Q: What surface does the antibody Fv cover on this target, a DUF6455 domain-containing protein from Paracoccaceae?

A: A mostly helical face and an adjoining loop near the N-terminus, mixing aromatic, small polar and charged side chains.

Q: Here is the target: MTCHPPKPLGDATTHYWLVQDMARAAGVDLAAEVESGNLTTENWSNMVQRCRGCAWERDGGCSRWMAAQETDDPIDVPSLCENVETFAKLRMPAAE

And here is the starting Fv: VH: QVQLQQPGAELVKPGASVKLSCKASGYTDTFDYDHWVKQRPGHGLEWIGEIDPGDGYTNYNEKIQKKATLTADKSSSTAFMQLSSLTSEDSAVYYCARLEFLTPEIVWGAGTTVTVSS VL: DILLTQSPAILSVSPGERVSFSCRASQSVYNPLHWYQQRTNGSPRLLIKYANLLASGIPSRFSGSGSGTDFTLSINSVESEDIANYYCQQMRPYLSTFGSGTKLEIK

A model of the two together, with the target as the first chain:
Amino acid sequence: MTCHPPKPLGDATTHYWLVQDMARAAGVDLAAEVESGNLTTENWSNMVQRCRGCAWERDGGCSRWMAAQETDDPIDVPSLCENVETFAKLRMPAAE
Amino acid sequence: QVQLQQPGAELVKPGASVKLSCKASGYTDTFDYDHWVKQRPGHGLEWIGEIDPGDGYTNYNEKIQKKATLTADKSSSTAFMQLSSLTSEDSAVYYCARLEFLTPEIVWGAGTTVTVSS
Amino acid sequence: DILLTQSPAILSVSPGERVSFSCRASQSVYNPLHWYQQRTNGSPRLLIKYANLLASGIPSRFSGSGSGTDFTLSINSVESEDIANYYCQQMRPYLSTFGSGTKLEIK
Repeated sequence: MTCHPPKPLGDATTHYWLVQDMARAAGVDLAAEVESGNLTTENWSNMVQRCRGCAWERDGGCSRWMAAQETDDPIDVPSLCENVETFAKLRMPAAE
Repeated sequence: QVQLQQPGAELVKPGASVKLSCKASGYTDTFDYDHWVKQRPGHGLEWIGEIDPGDGYTNYNEKIQKKATLTADKSSSTAFMQLSSLTSEDSAVYYCARLEFLTPEIVWGAGTTVTVSS
Repeated sequence: DILLTQSPAILSVSPGERVSFSCRASQSVYNPLHWYQQRTNGSPRLLIKYANLLASGIPSRFSGSGSGTDFTLSINSVESEDIANYYCQQMRPYLSTFGSGTKLEIK
């Protein structure tokens, strides 16, 4: 249910860390994906920019969800995350 | 490896302004983010703000009186902090620190000691 | 706003002893919570990132643990070069804050 006045982008450093936190929760090592060629530095930066526009985190939703995770096992990225599709692709075997 | 270069000291008079520089050398990533931190003698660390030099986005500590304006010159790999309307309470060491995008690591400069004295 | 409270203000231990530093947040923090060492007249040095990961070049005697509101930095065998102030830092939500610091002294 979004009425769309433009919203200011979220803080760059905060969302950088949120992307890293979500990657850890999903079992994705972004630096390793860059080394293997599955992710470019520009793609990673775009993930941060998408996260900066995230309505879920405007009220701290993503941060609260992250704080509630108590397991080290990889979990599915919530559909509310702006990067859900990107994480899904990074989690797939290389044949994808 | 990134190294951050800051001038060692600045002596300024009350009411004046000073512009502090932080020049990055060595390997740098265009997506790295710069932070500035104040430390008064005998005190802990106080975050001033951050700048993304790629798009100029800044974010400042809203809990303290705004004295700082952050800018960056991407072509020279230099970040700047201008401090205005200086008082003796602004006498401190001012650090720049860089969040390296890929590692992530946080690299610190040696700090600039600002002394506000009549 | 997240307030970080470090205790105690001063730790005094003998060389070779294990020491633990406490950082308590006023509300839950998931990552990133970082730990820094600052020697007298030095700049801060990142020790631990993400609450429990060793930063590049940091000796393995340093470790971090904790989640939520309670975080711990440990040195399993203190050396004289470890005399310093230790700070925790959080970078959420949208305001980076540092803890009050704990000074490590060697008897």

How should I read the comparisons?

A: Structures and outcomes alike are computed, not measured, with each effect drawn from comparing predicted interfaces. Each variant is judged against the parent sequence, the best design so far. Binder residues are marked HC or LC, for heavy or light chain, and numbered sequentially along each; unmarked residues are the target's.

Q: What happens with HC His35→Met, HC Asn59→Pro, HC Pro104→Leu and LC Met91→Val?

A: Together they are predicted to diminish binding sharply. In the parent sequence, HC His35 hydrogen-bonds to Thr13 and HC Asn59 to Asp11, while HC Pro104 and LC Met91 lie against Trp17. Methionine and proline are poor substitutes for those polar groups, but the variant has no reliable placement, so the cause is uncertain.

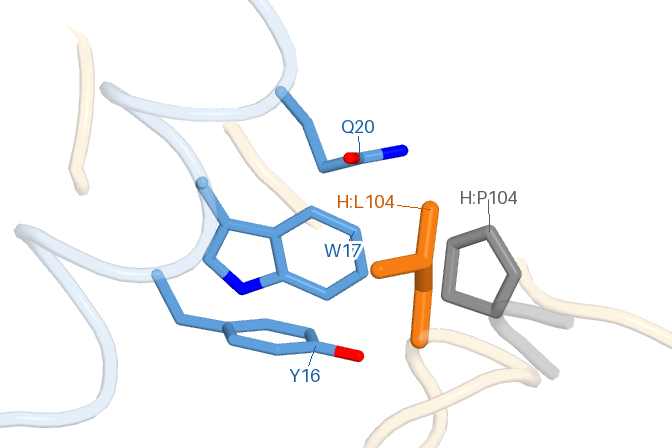
HC Pro104→Leu beside Tyr16, Trp17 and Gln20, with the old side chain gray, the new one orange and target residues blue. Dashes in these pictures mark polar contacts in a single prediction; a bond that most other predictions lack is treated as absent in the text.

Q: And LC Tyr94→Met?

A: This mutation is predicted to boost binding and enters the parent sequence. The tyrosine only grazes Asp11, Thr14 and Glu57, whereas the methionine's backbone hydrogen-bonds to Asp11. A flexible side chain may let this loop settle closer. LC Arg92 also gains a hydrogen bond to Ser63, though some packing on Tyr16 and Met66 is lost.

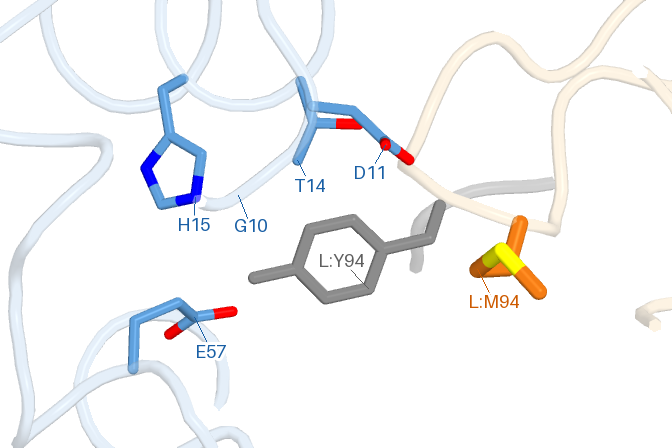
LC Tyr94→Met near Asp11, Thr14 and Glu57.

Q: What about LC Asn31→Arg?

A: Predicted binding is greatly diminished. The asparagine rests on Asp21 and hydrogen-bonds to it, while the arginine variant cannot be placed with confidence. Perhaps the longer side chain fits poorly among its present neighbours.

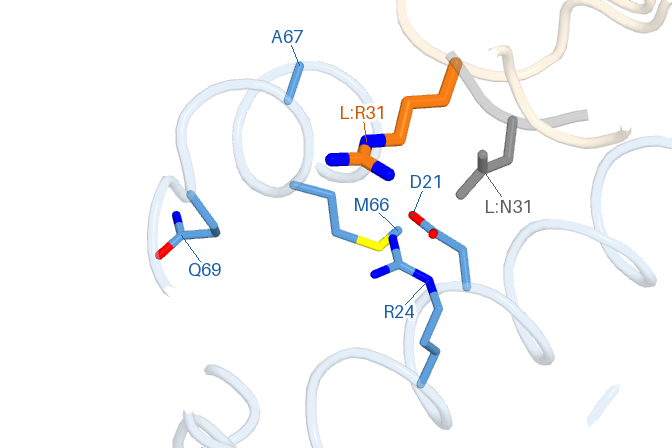
LC Asn31→Arg near Asp21 and Arg24.

Q: How do HC Tyr57→Arg, HC Leu102→Ile and LC Arg92→Lys fare?

A: They are predicted to diminish binding severely. HC Tyr57 had bonded to Asp11 and leaned on Ala12 and Arg52, HC Leu102 had touched Val34 and Trp44, and LC Arg92 had formed a salt bridge with Asp21. A new positive charge beside Arg52 could be unfavorable, but no dependable structure emerges to test that.

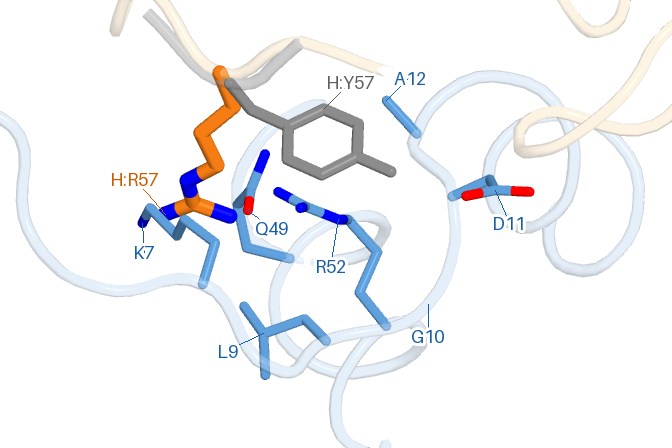
HC Tyr57→Arg, overlaid on the parent sequence's pose, near Asp11, Ala12 and Arg52.

Q: What of HC Tyr33→Asp, HC Tyr57→Val, LC Asn31→Arg and LC Pro93→Leu?

A: This set is also expected to diminish binding greatly, and its docking is uncertain. It removes the rings covering Ala12, Thr13 and Arg52, and alters an LC proline that only brushes Thr14. Lost packing is plausible, but the LC arginine was already costly alone in this parent sequence.

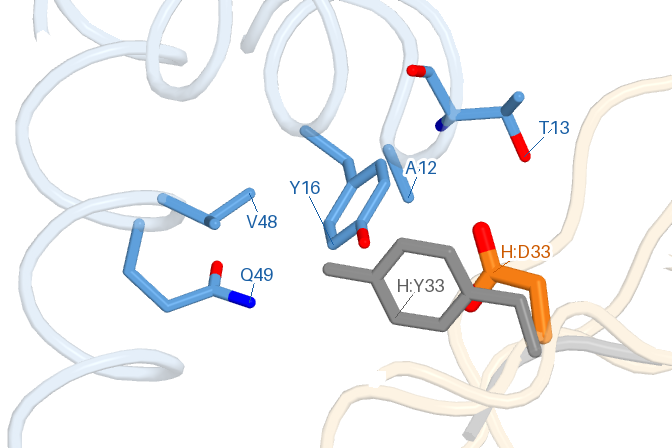
HC Tyr33→Asp, superimposed on the parent sequence's pose, near Ala12, Thr13 and Tyr16.

Q: What follows from HC Glu100→Leu, LC Tyr30→Lys and LC Tyr50→Phe?

A: The combination is predicted to boost binding and is carried forward. HC position 100 hardly touches Tyr16 either way. LC Lys30 gives up the tyrosine's packing on Ser63 and Ala67, and LC Phe50 keeps Trp17 but leaves Arg24. The backbone of LC Pro93 gains a hydrogen bond to Thr14, yet the contacts offer little explanation overall.

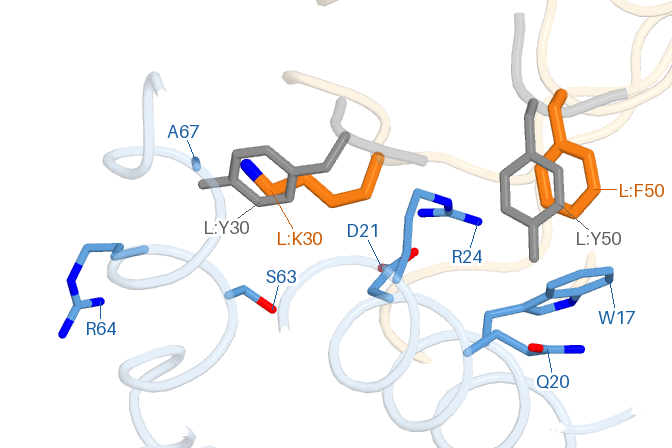
LC Tyr50→Phe and LC Tyr30→Lys near Trp17, Arg24, Ser63 and Ala67.

Q: And LC Met91→Asn alone?

A: It is predicted to diminish binding steeply. The backbone hydrogen bond to Thr14 survives, but the methionine's packing on Thr13 disappears. HC Leu102 also leaves Trp44 and LC Asn31 loses its bond to Asp21, despite new packing on Ser45 and Gln20. This position seems to need a long, nonpolar side chain.

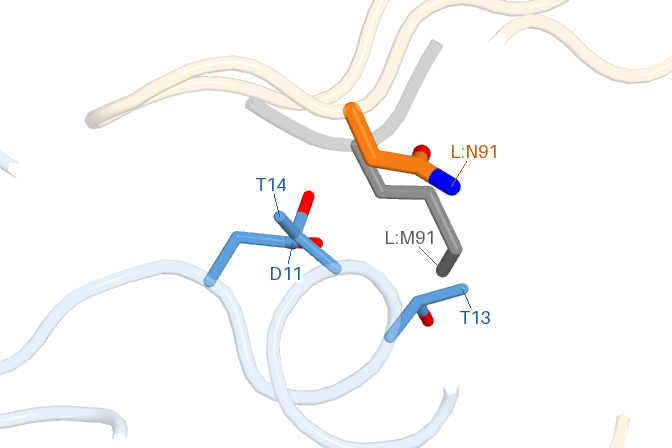
LC Met91→Asn near Thr13 and Thr14, with the earlier binder overlaid on the new pose.

Q: What about HC Tyr33→Phe, HC Glu50→Arg, HC Leu102→Val and LC Arg92→Lys?

A: Modelled binding is heavily diminished, with no trustworthy pose. HC Glu50 sits near the like-charged Asp11, but it also hydrogen-bonds to Thr13 and the backbone of Ala12 and Thr13. Arginine cannot accept such bonds. The other mutations alter contacts with Ala12, Trp44 and Asp21, so the charge reversal is only one suspect.

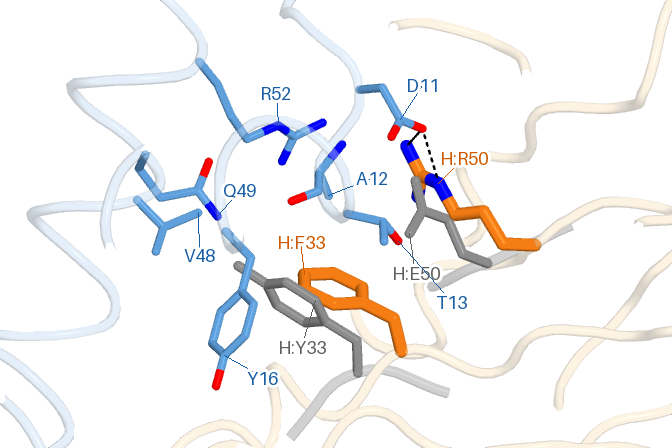
HC Glu50→Arg and HC Tyr33→Phe near Asp11, Ala12, Thr13 and Tyr16.

Q: How do HC Tyr57→Phe and HC Pro104→Gly compare?

A: The pair is predicted to boost binding, and both are kept. HC Phe57 stays against Arg52 and adds Leu9. HC Gly104 trades the proline's packing on Tyr16 and Trp17 for a backbone hydrogen bond to Tyr16. Glycine's flexibility may help the loop settle, as HC Phe101 now reaches Thr41 and Ser45, although HC Leu102 leaves Val34.

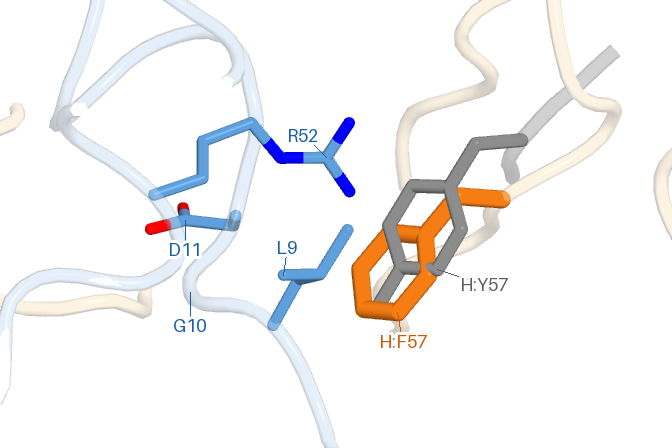
HC Tyr57→Phe near Leu9, Asp11 and Arg52.

Q: What do HC Phe31→Tyr, LC Lys30→Leu, LC Phe50→Tyr and LC Pro93→Gln do?

A: They boost predicted binding and join the parent sequence. HC Tyr31 keeps the ring's contacts with Thr41, Glu42 and Ser45, and LC Gln93 keeps the backbone bond to Thr14. LC Leu30 extends packing from Ala67 to Met66, while the restored LC Tyr50 touches Arg24 and hydrogen-bonds to Asp21. Either addition could contribute.

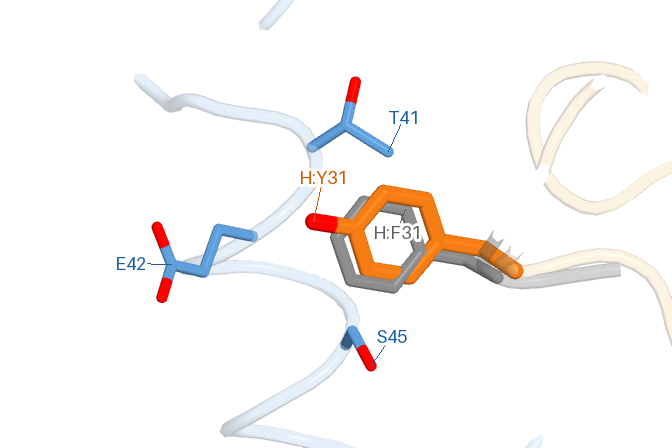
HC Phe31→Tyr beside Thr41, Glu42 and Ser45.

Q: And HC Tyr33→Met, HC Gly104→Ser and LC Leu53→Phe?

A: Predicted binding is about unchanged, so the parent sequence stays. HC Met33 covers Ala12, Thr13 and Tyr16 as the tyrosine did. HC Ser104 bonds to Tyr16 and Gln20 and touches Trp17, while LC Phe53 only just reaches Arg24. These gains may be offset as HC Glu50 loses its bond to the Thr13 backbone.

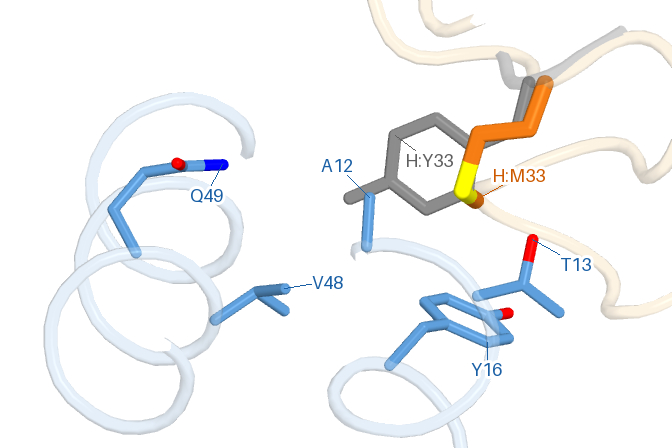
HC Tyr33→Met beside Ala12, Thr13 and Tyr16.

Q: What happens with HC Asp52→Tyr, LC Asn31→Arg, LC Pro32→Ala and LC Arg92→Asn?

A: This variant is predicted to boost binding and becomes the parent sequence. Where the aspartate made only glancing contact, HC Tyr52 packs on Ala12 and hydrogen-bonds to Ser45. LC Ala32 still touches Trp17, but LC Asn92 gives up Leu18 and the Asp21 salt bridge. LC Arg31 lies against Arg24 despite their like charges.

That arginine was costly alone, so context evidently matters. The asparagine it replaces was no longer bonded to Asp21, and the neighbouring mutations may make room or reduce the local positive charge.

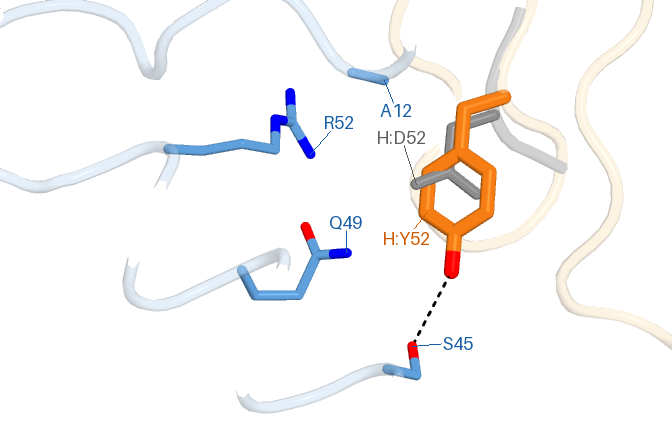
HC Asp52→Tyr near Ala12, Ser45, Gln49 and Arg52.

Q: What about HC Tyr33→Phe, HC Phe57→Tyr and LC Arg31→Asn?

A: They are predicted to diminish binding substantially. HC Phe33 keeps Ala12 and Tyr16 and adds Thr13, and HC Tyr57 gains a hydrogen bond to Asp11. However, LC Asn31 scarcely reaches Arg24, LC Leu30 leaves Asp21, LC Ala32 leaves Trp17, and HC Glu50 loses its bond to the Thr13 backbone. Those scattered losses may outweigh the gains.

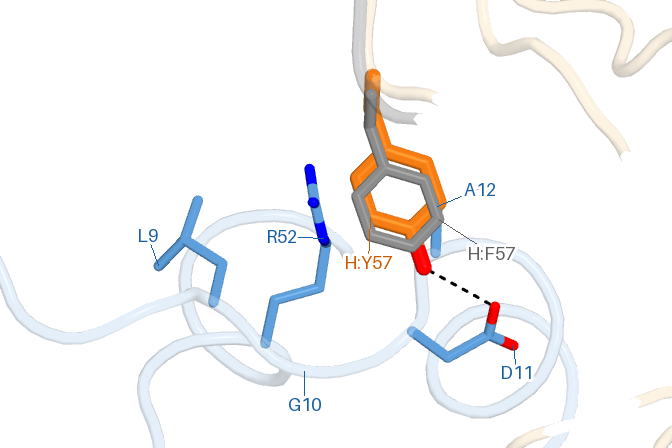
HC Phe57→Tyr near Asp11, Ala12 and Arg52.

Q: And LC Ser28→Trp?

A: Binding is predicted to stay much the same, and the mutation is not kept. Tryptophan rests on Ala67, which serine only skims, but covering a small residue at the rim apparently adds little.

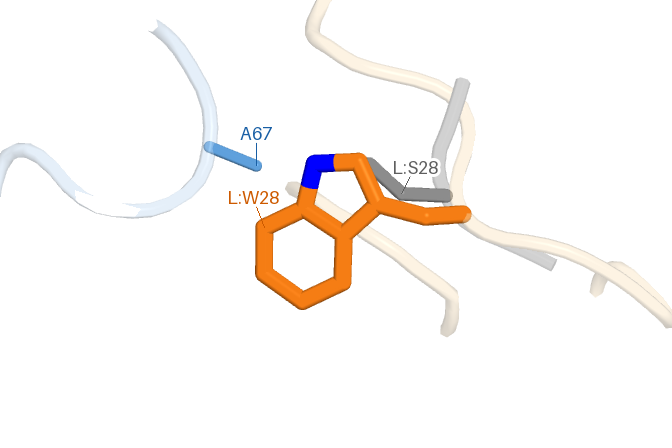
LC Ser28→Trp beside Ala67.

Q: How about HC Phe57→Tyr with LC Arg31→Lys?

A: Predicted binding holds roughly level, and the parent sequence stands. The tyrosine keeps Asp11 and Ala12 and adds a hydrogen bond to Asp11, while lysine lies against Arg24 as arginine did. The earlier drop with this tyrosine therefore more likely involves HC Phe33, LC Asn31 or both.

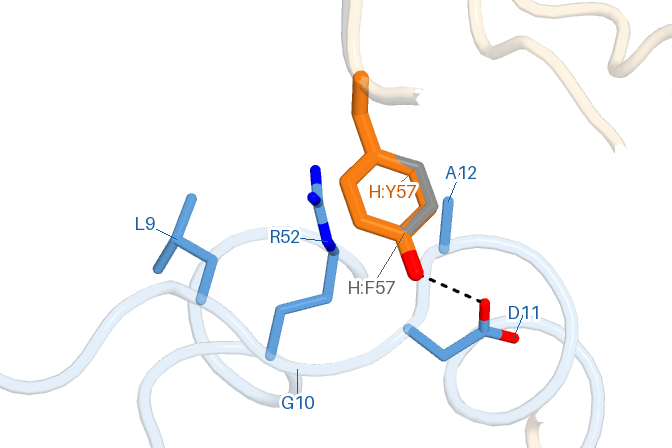
HC Phe57→Tyr beside Asp11 and Ala12.

Q: What of LC His34→Met and LC Tyr50→His?

A: They leave predicted binding essentially unaltered and are not adopted. LC Met34 takes over the contact with Trp17. LC His50 keeps the packing on Trp17, Gln20 and Asp21 and a hydrogen bond to Asp21, though not the tyrosine's bonds to the target backbone. A smaller polar ring seems adequate.

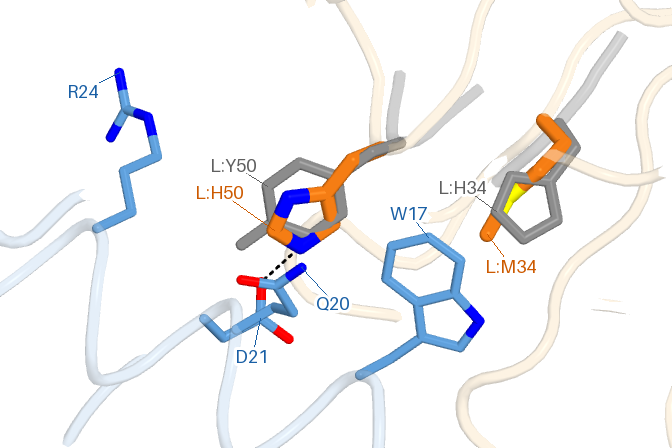
LC Tyr50→His and LC His34→Met near Trp17, Gln20 and Asp21.

Q: Which design comes out best?

A: The variant that introduced HC Tyr52, which has a confidently modelled interface and is predicted to bind far better than the start.

Its sequence is: VH: QVQLQQPGAELVKPGASVKLSCKASGYTDTYDYDHWVKQRPGHGLEWIGEIYPGDGFTNYNEKIQKKATLTADKSSSTAFMQLSSLTSEDSAVYYCARLLFLTGEIVWGAGTTVTVSS VL: DILLTQSPAILSVSPGERVSFSCRASQSVLRALHWYQQRTNGSPRLLIKYANLLASGIPSRFSGSGSGTDFTLSINSVESEDIANYYCQQMNQMLSTFGSGTKLEIK

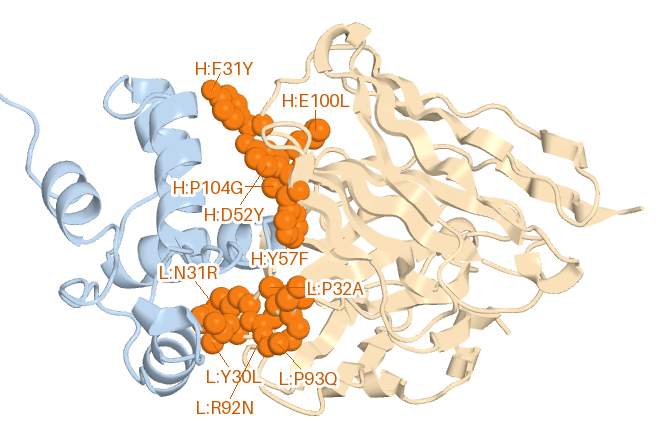
The whole final complex, with the target pale blue, the binder pale orange and side chains that differ from the start as orange spheres.

Q: What does this target want from a binder?

A: The predictions favor nonpolar cover over Tyr16 and Trp17, supplied by HC Leu99, HC Phe101 and LC Met91, with a small residue at HC 104. LC Met91 has the clearest individual support for keeping its side chain. HC Tyr31, HC Phe101 and HC Leu102 cover the helix from Thr41 to Val48.

Around Asp11 to Thr13, they favor hydrogen-bonding groups at HC His35, Glu50 and Asn59, aromatic rings at HC 52 and 57, tyrosine or methionine at HC 33, and methionine at LC 94. HC Asp55 pairs with Arg52. Near Asp21 and Arg24, a polar ring suits LC 50, and arginine or lysine suits LC 31 alongside the final neighbours. Many of these preferences rest on grouped mutations or retained contacts.

The predictions argue against a short polar residue at LC 91 and against adding LC Arg31 regardless of context. More tentatively, they disfavor replacing the hydrogen-bonding partners of Thr13 or the ring at HC 57. Extra bulk beside Ala67 brings no predicted gain.